A glutamate on a β-strand, met by both an arginine and a tyrosine of the starting nanobody, is the most distinctive residue of this site. The target is a cyclic nucleotide-binding domain-containing protein from Methylococcaceae. All structures here are modeled, and every effect on binding is a prediction drawn from them.

Target: MHIDLFKNTDSVETFPAGTAIFSEGEDSDGLMYVLLEGEVEVFVGGKPVNLIGPGEFLGEIGLIDRGPRSATAIATMDSKLAPINEKRFQFLVRQTPNFALAVMRSMAERLRLPRD

Starting nanobody: QVQLVESGGGLVQAGGSLRLSCAASGRTDSIRAMGWFRQAQGKEREFVATIRARSGVTYYTNSVKGRFTISRDDATNTVYLQMNSLKPEDTAIYYCAAITSKGYSNPDNPSSYDYWGQGTQVTVSS

A model of the two together, with the target as the first chain:
Amino acid sequence: MHIDLFKNTDSVETFPAGTAIFSEGEDSDGLMYVLLEGEVEVFVGGKPVNLIGPGEFLGEIGLIDRGPRSATAIATMDSKLAPINEKRFQFLVRQTPNFALAVMRSMAERLRLPRD
Amino acid sequence: QVQLVESGGGLVQAGGSLRLSCAASGRTDSIRAMGWFRQAQGKEREFVATIRARSGVTYYTNSVKGRFTISRDDATNTVYLQMNSLKPEDTAIYYCAAITSKGYSNPDNPSSYDYWGQGTQVTVSS
């Protein structure tokens, strides 16, 4: 007799160089991502605005507000990403509260960069 | 700390070529991208080209596409700018720059670049 399993949501998605993780204007599926290996470039209006390295987050706005994607994310080399939906996000916060702080720091750093 | 040293500038006739070099030293493992900006007398510094350290992806300002090529030698942490079909309007001081900070990295914004070289003069005569 099995108890309810918390499925391990550490599934890894592989994106070949040049492929989009998500595109500006698409409906958000409620996912954010962690880059595990490789590199991702983020574009707004066709213009590169952010470079994502391993251990960094992307797509967190789509998880939070569920609106259309505000940017395009392209793998600039073969990359491995972990998708995080709302349930997985809440689970990670319960198990590892510092995960929430890490996401908040990432958002804060991005807000500060447009200042000179 | 990262230090950047440019070389290869000089005087060249219109239609000619030059190759600029930028050697990086210090904490070069922290470099995420390297690029070139230029500043003509009396004008603001403008973006020319950049290359991502890991992926090798390149970006160019429109006025140099097809004429300039940026490349990187991974072994020596040196970035090159091959400038072909030079025009008098390419005359400027050329600065090498590097991005080491996480997150925001708009390649055409000088504020994205944490470290800068001293500059090398390129003069294109008509």

Numbering is sequential along each chain, without an antibody scheme. The glutamate is the target's Glu41, and its partners are the binder's Arg52 and Tyr59 in CDR2. In CDR1, Arg32 pairs with target Glu56, while CDR3 lies near the target's Pro48–Leu51 strand. Each trial mutates the template, meaning the best design so far.

## Trial 1: Positions 104, 105, 106

With Y104R, S105N and N106S installed in CDR3, the binder is predicted to be superior. Arg104 keeps the tyrosine's contact with target Leu113 and adds a hydrogen bond to the target's Arg110 backbone. Where Ser105 only grazed the strand, Asn105 rests on target Asn50 and Leu51 and bonds backbone to backbone with Val49. Position 106 stays peripheral. The added hydrogen bonds may explain the gain, and this design becomes the template.

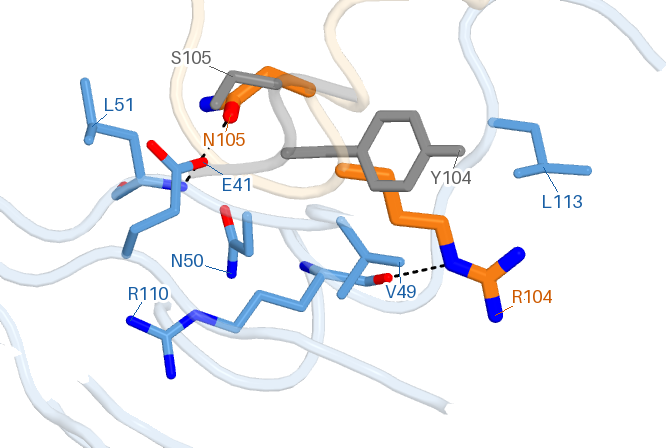
Y104R and S105N near target Val49, Asn50, Leu51, Arg110 and Leu113, with old side chains gray, new ones orange and target residues blue. Dashes in these pictures mark polar contacts in a single prediction; only those that persist from model to model count as bonds in the text.

## Trial 2: Positions 52, 106, 111

Carrying R52Y, S106T and S111T, the modeled complex appears far less stable than the template. Tyrosine cannot form Arg52's salt bridge to target Glu41, and the threonines add branching in CDR3. No reliable pose emerges, so the cause is unresolved.

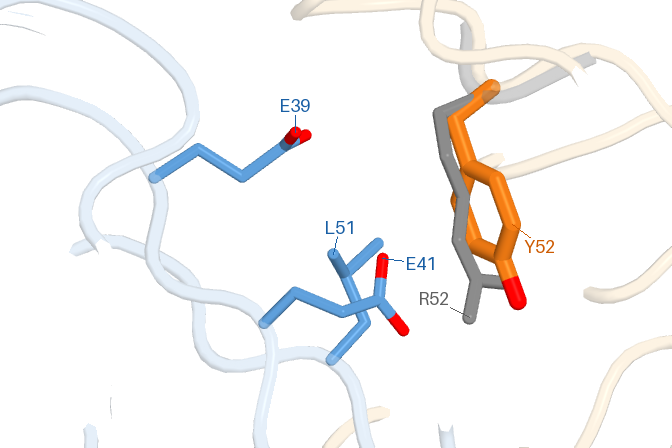
R52Y laid onto the template's pose, near target Glu39, Glu41 and Leu51.

## Trial 3: Positions 52, 55, 106

Against the template, the R52K, S55G, S106P variant loses heavily on predicted affinity. Its placement is uncertain. Lysine keeps the charge at 52 with shorter reach, glycine removes the hydroxyl that bonds to target Glu39, and proline constrains CDR3. Any of these could contribute.

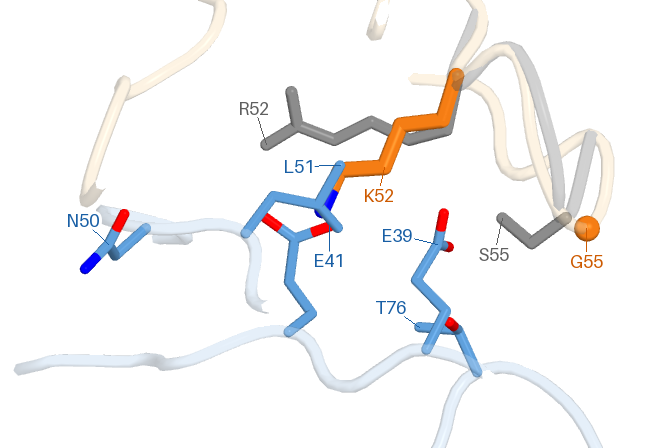
R52K and S55G laid onto the template's pose, near target Glu39, Glu41, Leu51 and Thr76.

## Trial 4: Positions 52, 57, 111

The model says R52Y, V57R and S111T strengthen the interface. Tyr52 lies against target Glu39, Glu41 and Leu51 and hydrogen-bonds to Glu41. Arg57 takes over the salt bridge to that glutamate, whereas Val57 rested on target Thr76. Thr111 only brushes target Pro114, and the binder's Arg54 and Ser55 gain contacts with target Glu39 and Met77, respectively.

Trial 2 also contained R52Y and S111T, so the difference lies in adding V57R, omitting S106T, or both. Plausibly, tyrosine suits position 52 once a neighbor supplies the charge. All three mutations carry forward.

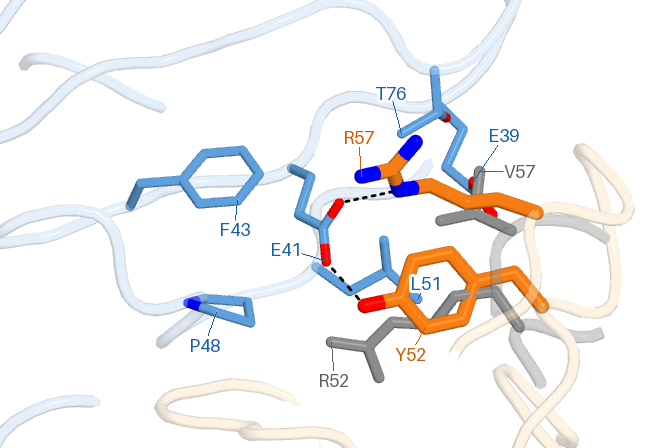
R52Y and V57R near target Glu39, Glu41, Leu51 and Thr76.

## Trial 5: Positions 52, 104, 107

The expectation is that Y52N, R104L and P107V weaken binding sharply. The variant finds no dependable pose. It gives up the tyrosine ring over target Leu51, the arginine beside target Leu113 and the rigid proline against target Pro48, so the loss may have several sources.

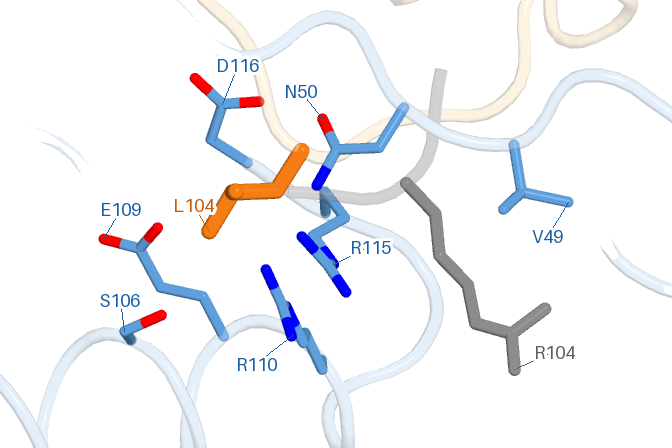
R104L near target Val49, Asn50, Glu109 and Arg110.

## Trial 6: Positions 52, 54, 104

The predicted effect of Y52R, R54K and R104E is strongly detrimental. Arg52 regains its salt bridge to target Glu41, but Arg57 loses its own, suggesting that the arginines compete. Lys54 lacks Arg54's hydrogen bond to the target's Gly38 backbone and its close fit against Glu39 and Pro54. Glu104 shifts from target Leu113 to Arg115.

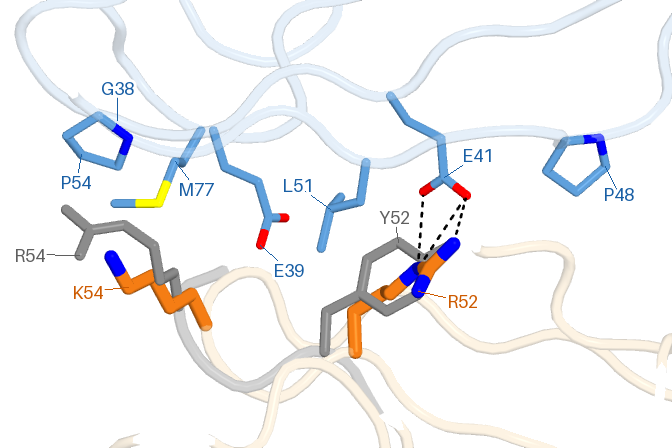
Y52R and R54K near target Gly38, Glu39, Glu41, Leu51 and Pro54.

## Trial 7: Positions 52, 54, 108

With Y52K, R54Y and D108K installed, the binder is expected to be far inferior. No trustworthy pose shows why. The mutations replace both CDR2 side chains lying on target Glu39 and put a positive charge near target Lys47, which Asp108 only skimmed.

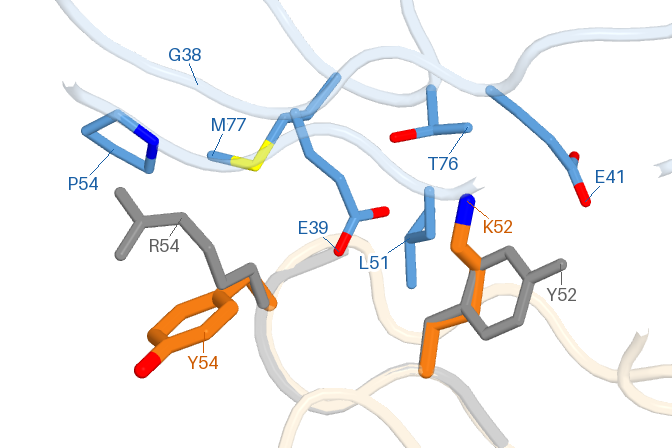
Y52K and R54Y laid onto the template's pose, near target Gly38, Glu39, Glu41 and Pro54.

## Trial 8: Positions 101, 106, 109

Carrying S101A, S106I and N109D, the modeled complex appears more stable than the template. Ile106 trades serine's hydrogen bond to the target's Pro48 backbone for a hydrophobic contact with Val49. The backbone of binder Arg104 now bonds to target Asn50, and the residue also meets target Pro114. Binder positions 101 and 109 have no lasting target contact before or after. Isoleucine is the likeliest contributor, though indirect effects on the loop remain possible. This is the new template.

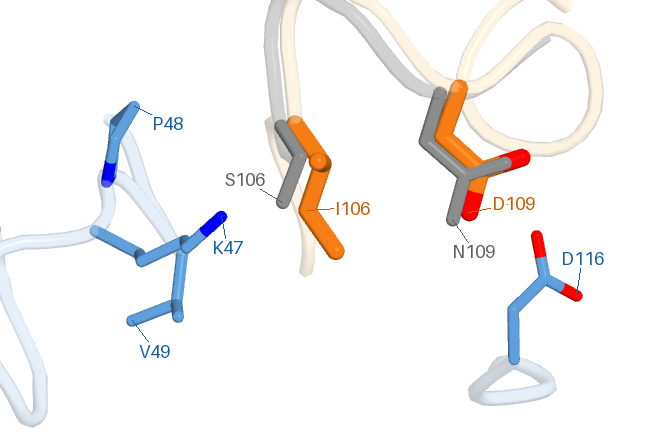
S106I and N109D near target Lys47, Pro48, Val49 and Asp116.

## Trial 9: Positions 32, 103, 107

Against the template, the R32N, G103K, P107S variant loses badly on computed affinity. The model cannot place it with confidence. Asparagine cannot reproduce Arg32's salt bridge to target Glu56, lysine may crowd the spot where Gly103's backbone bonds to target Asn50, and serine removes the ring resting on target Pro48.

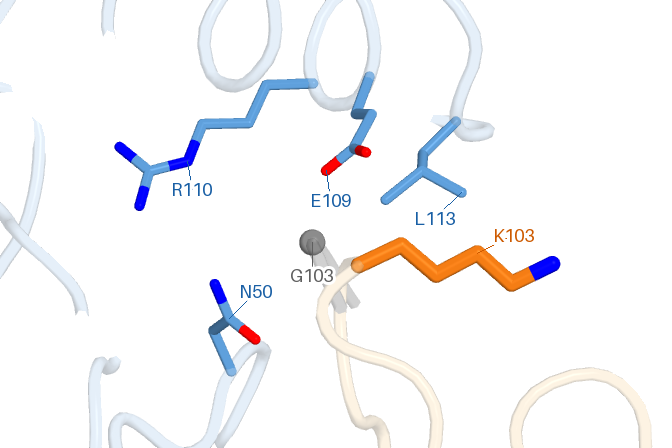
G103K near target Asn50, Glu109, Arg110 and Leu113.

## Trial 10: Positions 57, 102, 105

The model says R57N, K102H and N105G greatly weaken the interface. Asn57 forfeits the salt bridge to target Glu41. Gly105 loses the backbone bonds to target Val49 and Asn50, perhaps because glycine makes the loop too flexible. His102 hydrogen-bonds to target Glu56 but drops lysine's contact with target Glu109.

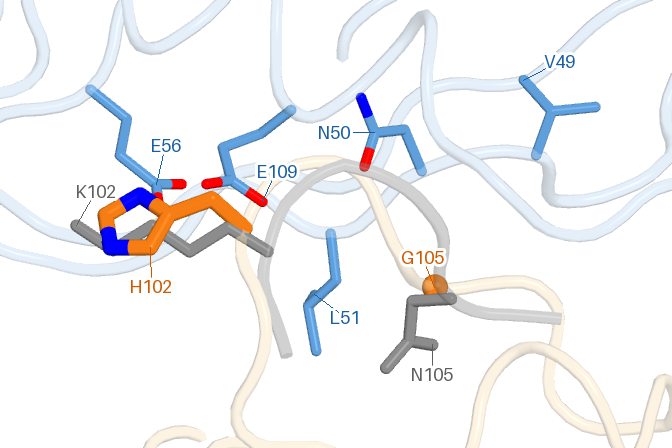
N105G and K102H near target Val49, Asn50, Leu51, Glu56 and Glu109.

## Trial 11: Positions 52, 54, 109

Y52Q, R54K and D109S are expected to weaken binding substantially. Gln52 still bonds to target Glu41 and touches Leu51, but no longer covers Glu39. Lys54 meets target Met77 in place of Gly38, Glu39 and Pro54. Binder position 109 stays out of contact. The result suggests that reaching Glu41 is not enough, and that covering the neighboring target loops matters too.

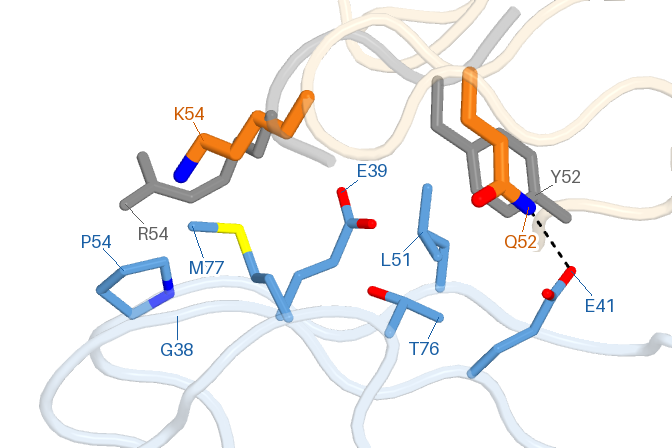
Y52Q and R54K near target Gly38, Glu39, Glu41, Pro54 and Met77.

## Trial 12: Positions 102, 104, 106

The computed effect of K102S, R104Y and I106Y is very unfavorable. Ser102 bonds to target Glu109 but leaves Glu56. Tyr104 contacts target Leu113 and Pro114, and Tyr106 contacts target Lys47 and Val49. However, binder residues 104 and 105 both lose their backbone bonds to target Asn50, so the rings may be displacing the loop.

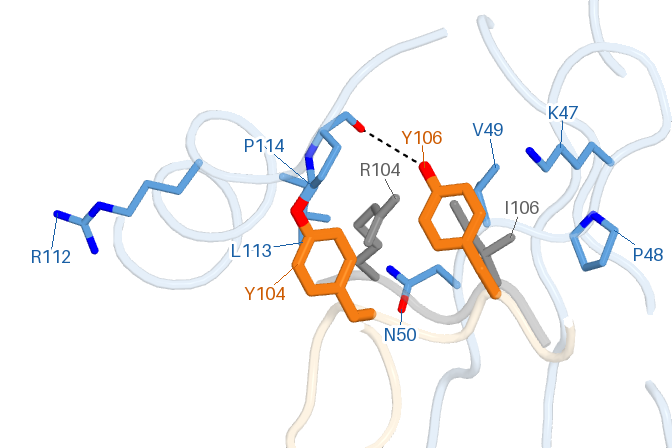
R104Y and I106Y near target Lys47, Val49, Asn50, Leu113 and Pro114.

## Trial 13: Positions 57, 59, 105

With R57Y, Y59N and N105D installed, the binder is predicted to be much poorer. There is no credible pose to inspect. Target Glu41 is deprived of Arg57's charge and Tyr59's hydroxyl together, and Asp105 adds a negative charge facing an already acidic site.

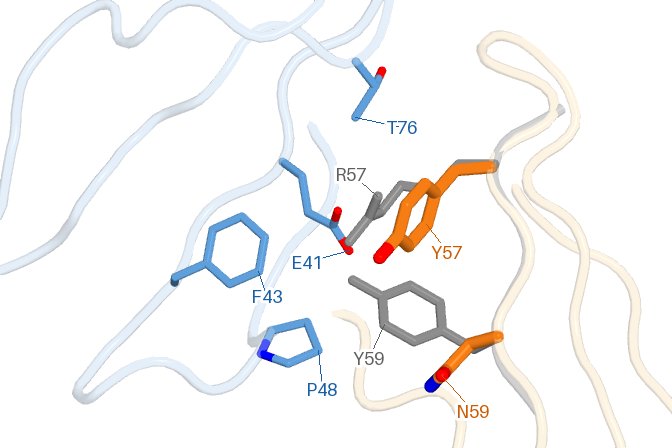
R57Y and Y59N laid onto the template's pose, near target Glu41, Phe43, Pro48 and Thr76.

## Trial 14: Positions 57, 104, 107

Carrying R57S, R104E and P107L, the modeled complex appears far less stable. Its geometry is unresolved. Serine cannot sustain the salt bridge to target Glu41, glutamate reverses the charge at 104, and leucine removes a proline that may shape CDR3 against target Pro48.

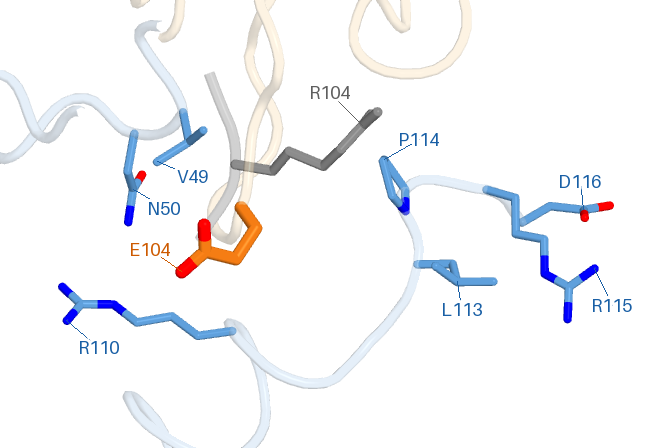
R104E near target Asn50, Arg110, Leu113 and Pro114.

## Trial 15: Positions 32, 104, 105

Against the template, the R32L, R104L, N105I variant falls far behind on predicted affinity. Leu32 loses arginine's bond to the target's Leu51 backbone and its salt bridge to Glu56, which binder Lys102 picks up. Leu104 sits against target Val49 and Leu113, and Ile105 keeps the backbone bond to Val49. Yet binder residues 103–105 all lose their bonds to target Asn50. Hydrophobic contact seems a poor substitute here.

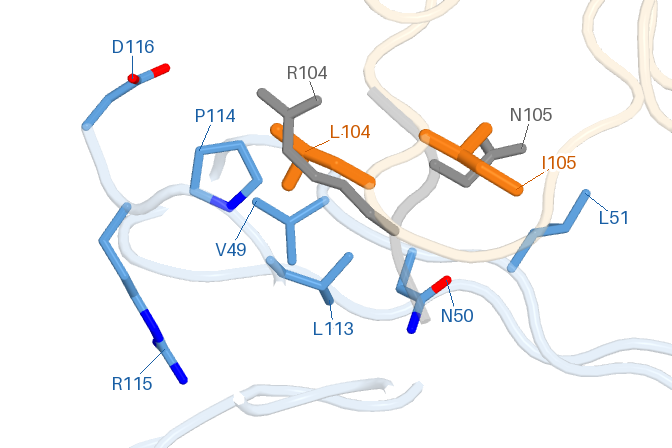
N105I and R104L near target Val49, Asn50, Leu51 and Leu113.

## Trial 16: Positions 102, 106, 109

The model says K102N, I106Y and D109N weaken the interface considerably. Asn102 bonds to target Glu109 but leaves Glu56. Tyr106 retains the contact with target Val49, and binder Asn109 only grazes target Asp116. Binder Arg104 loses its hold on target Asn50 and Pro114. As in trial 12, losing Lys102 and enlarging residue 106 occur together, so their effects cannot be separated.

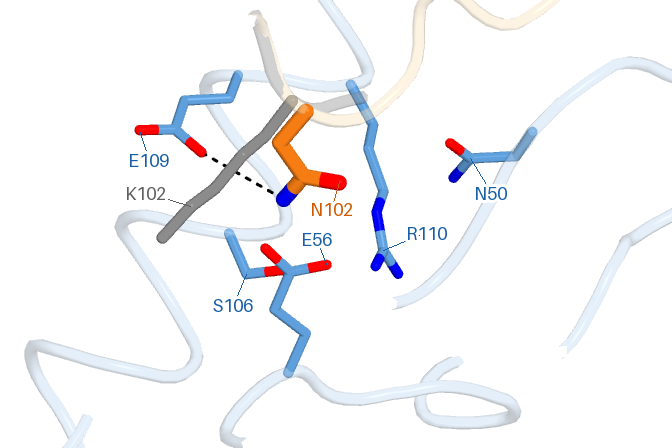
K102N near target Asn50, Glu56, Glu109 and Arg110.

## Trial 17: Positions 102, 104, 105

The prediction is that K102F, R104I and N105W weaken binding markedly. Phe102 still touches target Glu56 and Glu109 but offers them no countercharge. Ile104 moves from target Pro114 to Val49, and binder Ile106 loses its contact with that valine. Trp105 keeps the backbone bond to Val49, while binder residues 103–105 again lose those to target Asn50.

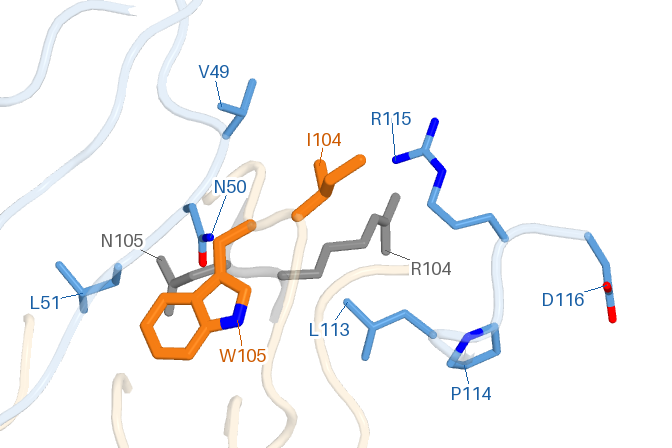
N105W and R104I near target Val49, Asn50, Leu51 and Pro114.

## Trial 18: Positions 52, 104, 107

The modeled effect of Y52W, R104S and P107I is severely detrimental. Without a convincing pose, the reason is uncertain. Tryptophan is bulkier than tyrosine and lacks its hydroxyl for target Glu41, while the other mutations remove the arginine beside target Pro114 and the proline on target Pro48.

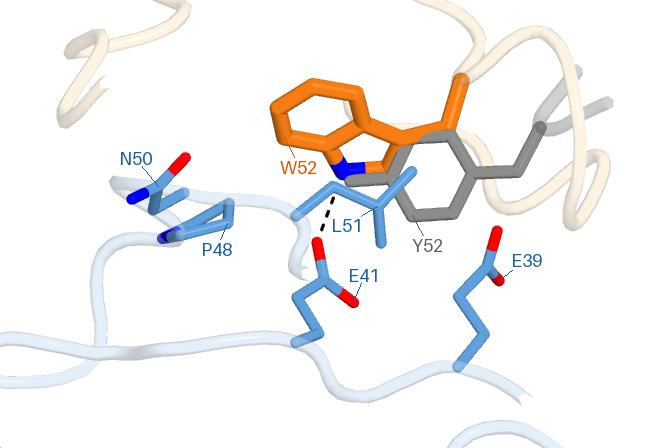
Y52W near target Glu39, Glu41 and Leu51.

## Design and site preferences

The best design comes from trial 8. It carries R52Y, V57R, S101A, Y104R, S105N, N106I, N109D and S111T, and is predicted to bind far better than the start, with a confidently modeled interface.

Final nanobody: QVQLVESGGGLVQAGGSLRLSCAASGRTDSIRAMGWFRQAQGKEREFVATIYARSGRTYYTNSVKGRFTISRDDATNTVYLQMNSLKPEDTAIYYCAAITAKGRNIPDDPTSYDYWGQGTQVTVSS

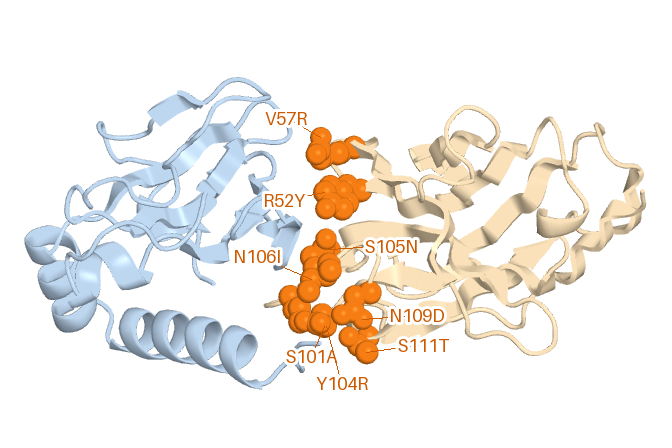
The final complex, with the target pale blue, the binder pale orange and side chains that differ from the start as orange spheres.

Every trial combines mutations, so preferences at single positions are inferences. Around target Glu39 and Glu41, the predictions favor a CDR2 with tyrosines at 52 and 59, arginine at 57 for the salt bridge, arginine at 54 reaching the target's Gly38 backbone, and a small hydroxyl side chain at 55. Near target Glu56, they favor the long, positive side chains of the binder's Arg32 and Lys102.

Along the target's Pro48–Leu51 strand, they favor a CDR3 that makes close backbone hydrogen bonds, with Gly103, Arg104 and Asn105, followed by Ile106 against target Val49 and Pro107 against target Pro48. They disfavor combinations that leave target Glu41 without an arginine partner, uncover Glu39, or replace the binder's Pro107. The same goes for those that put acidic or large hydrophobic residues at 104 and 105, or break the loop's bonds to target Asn50.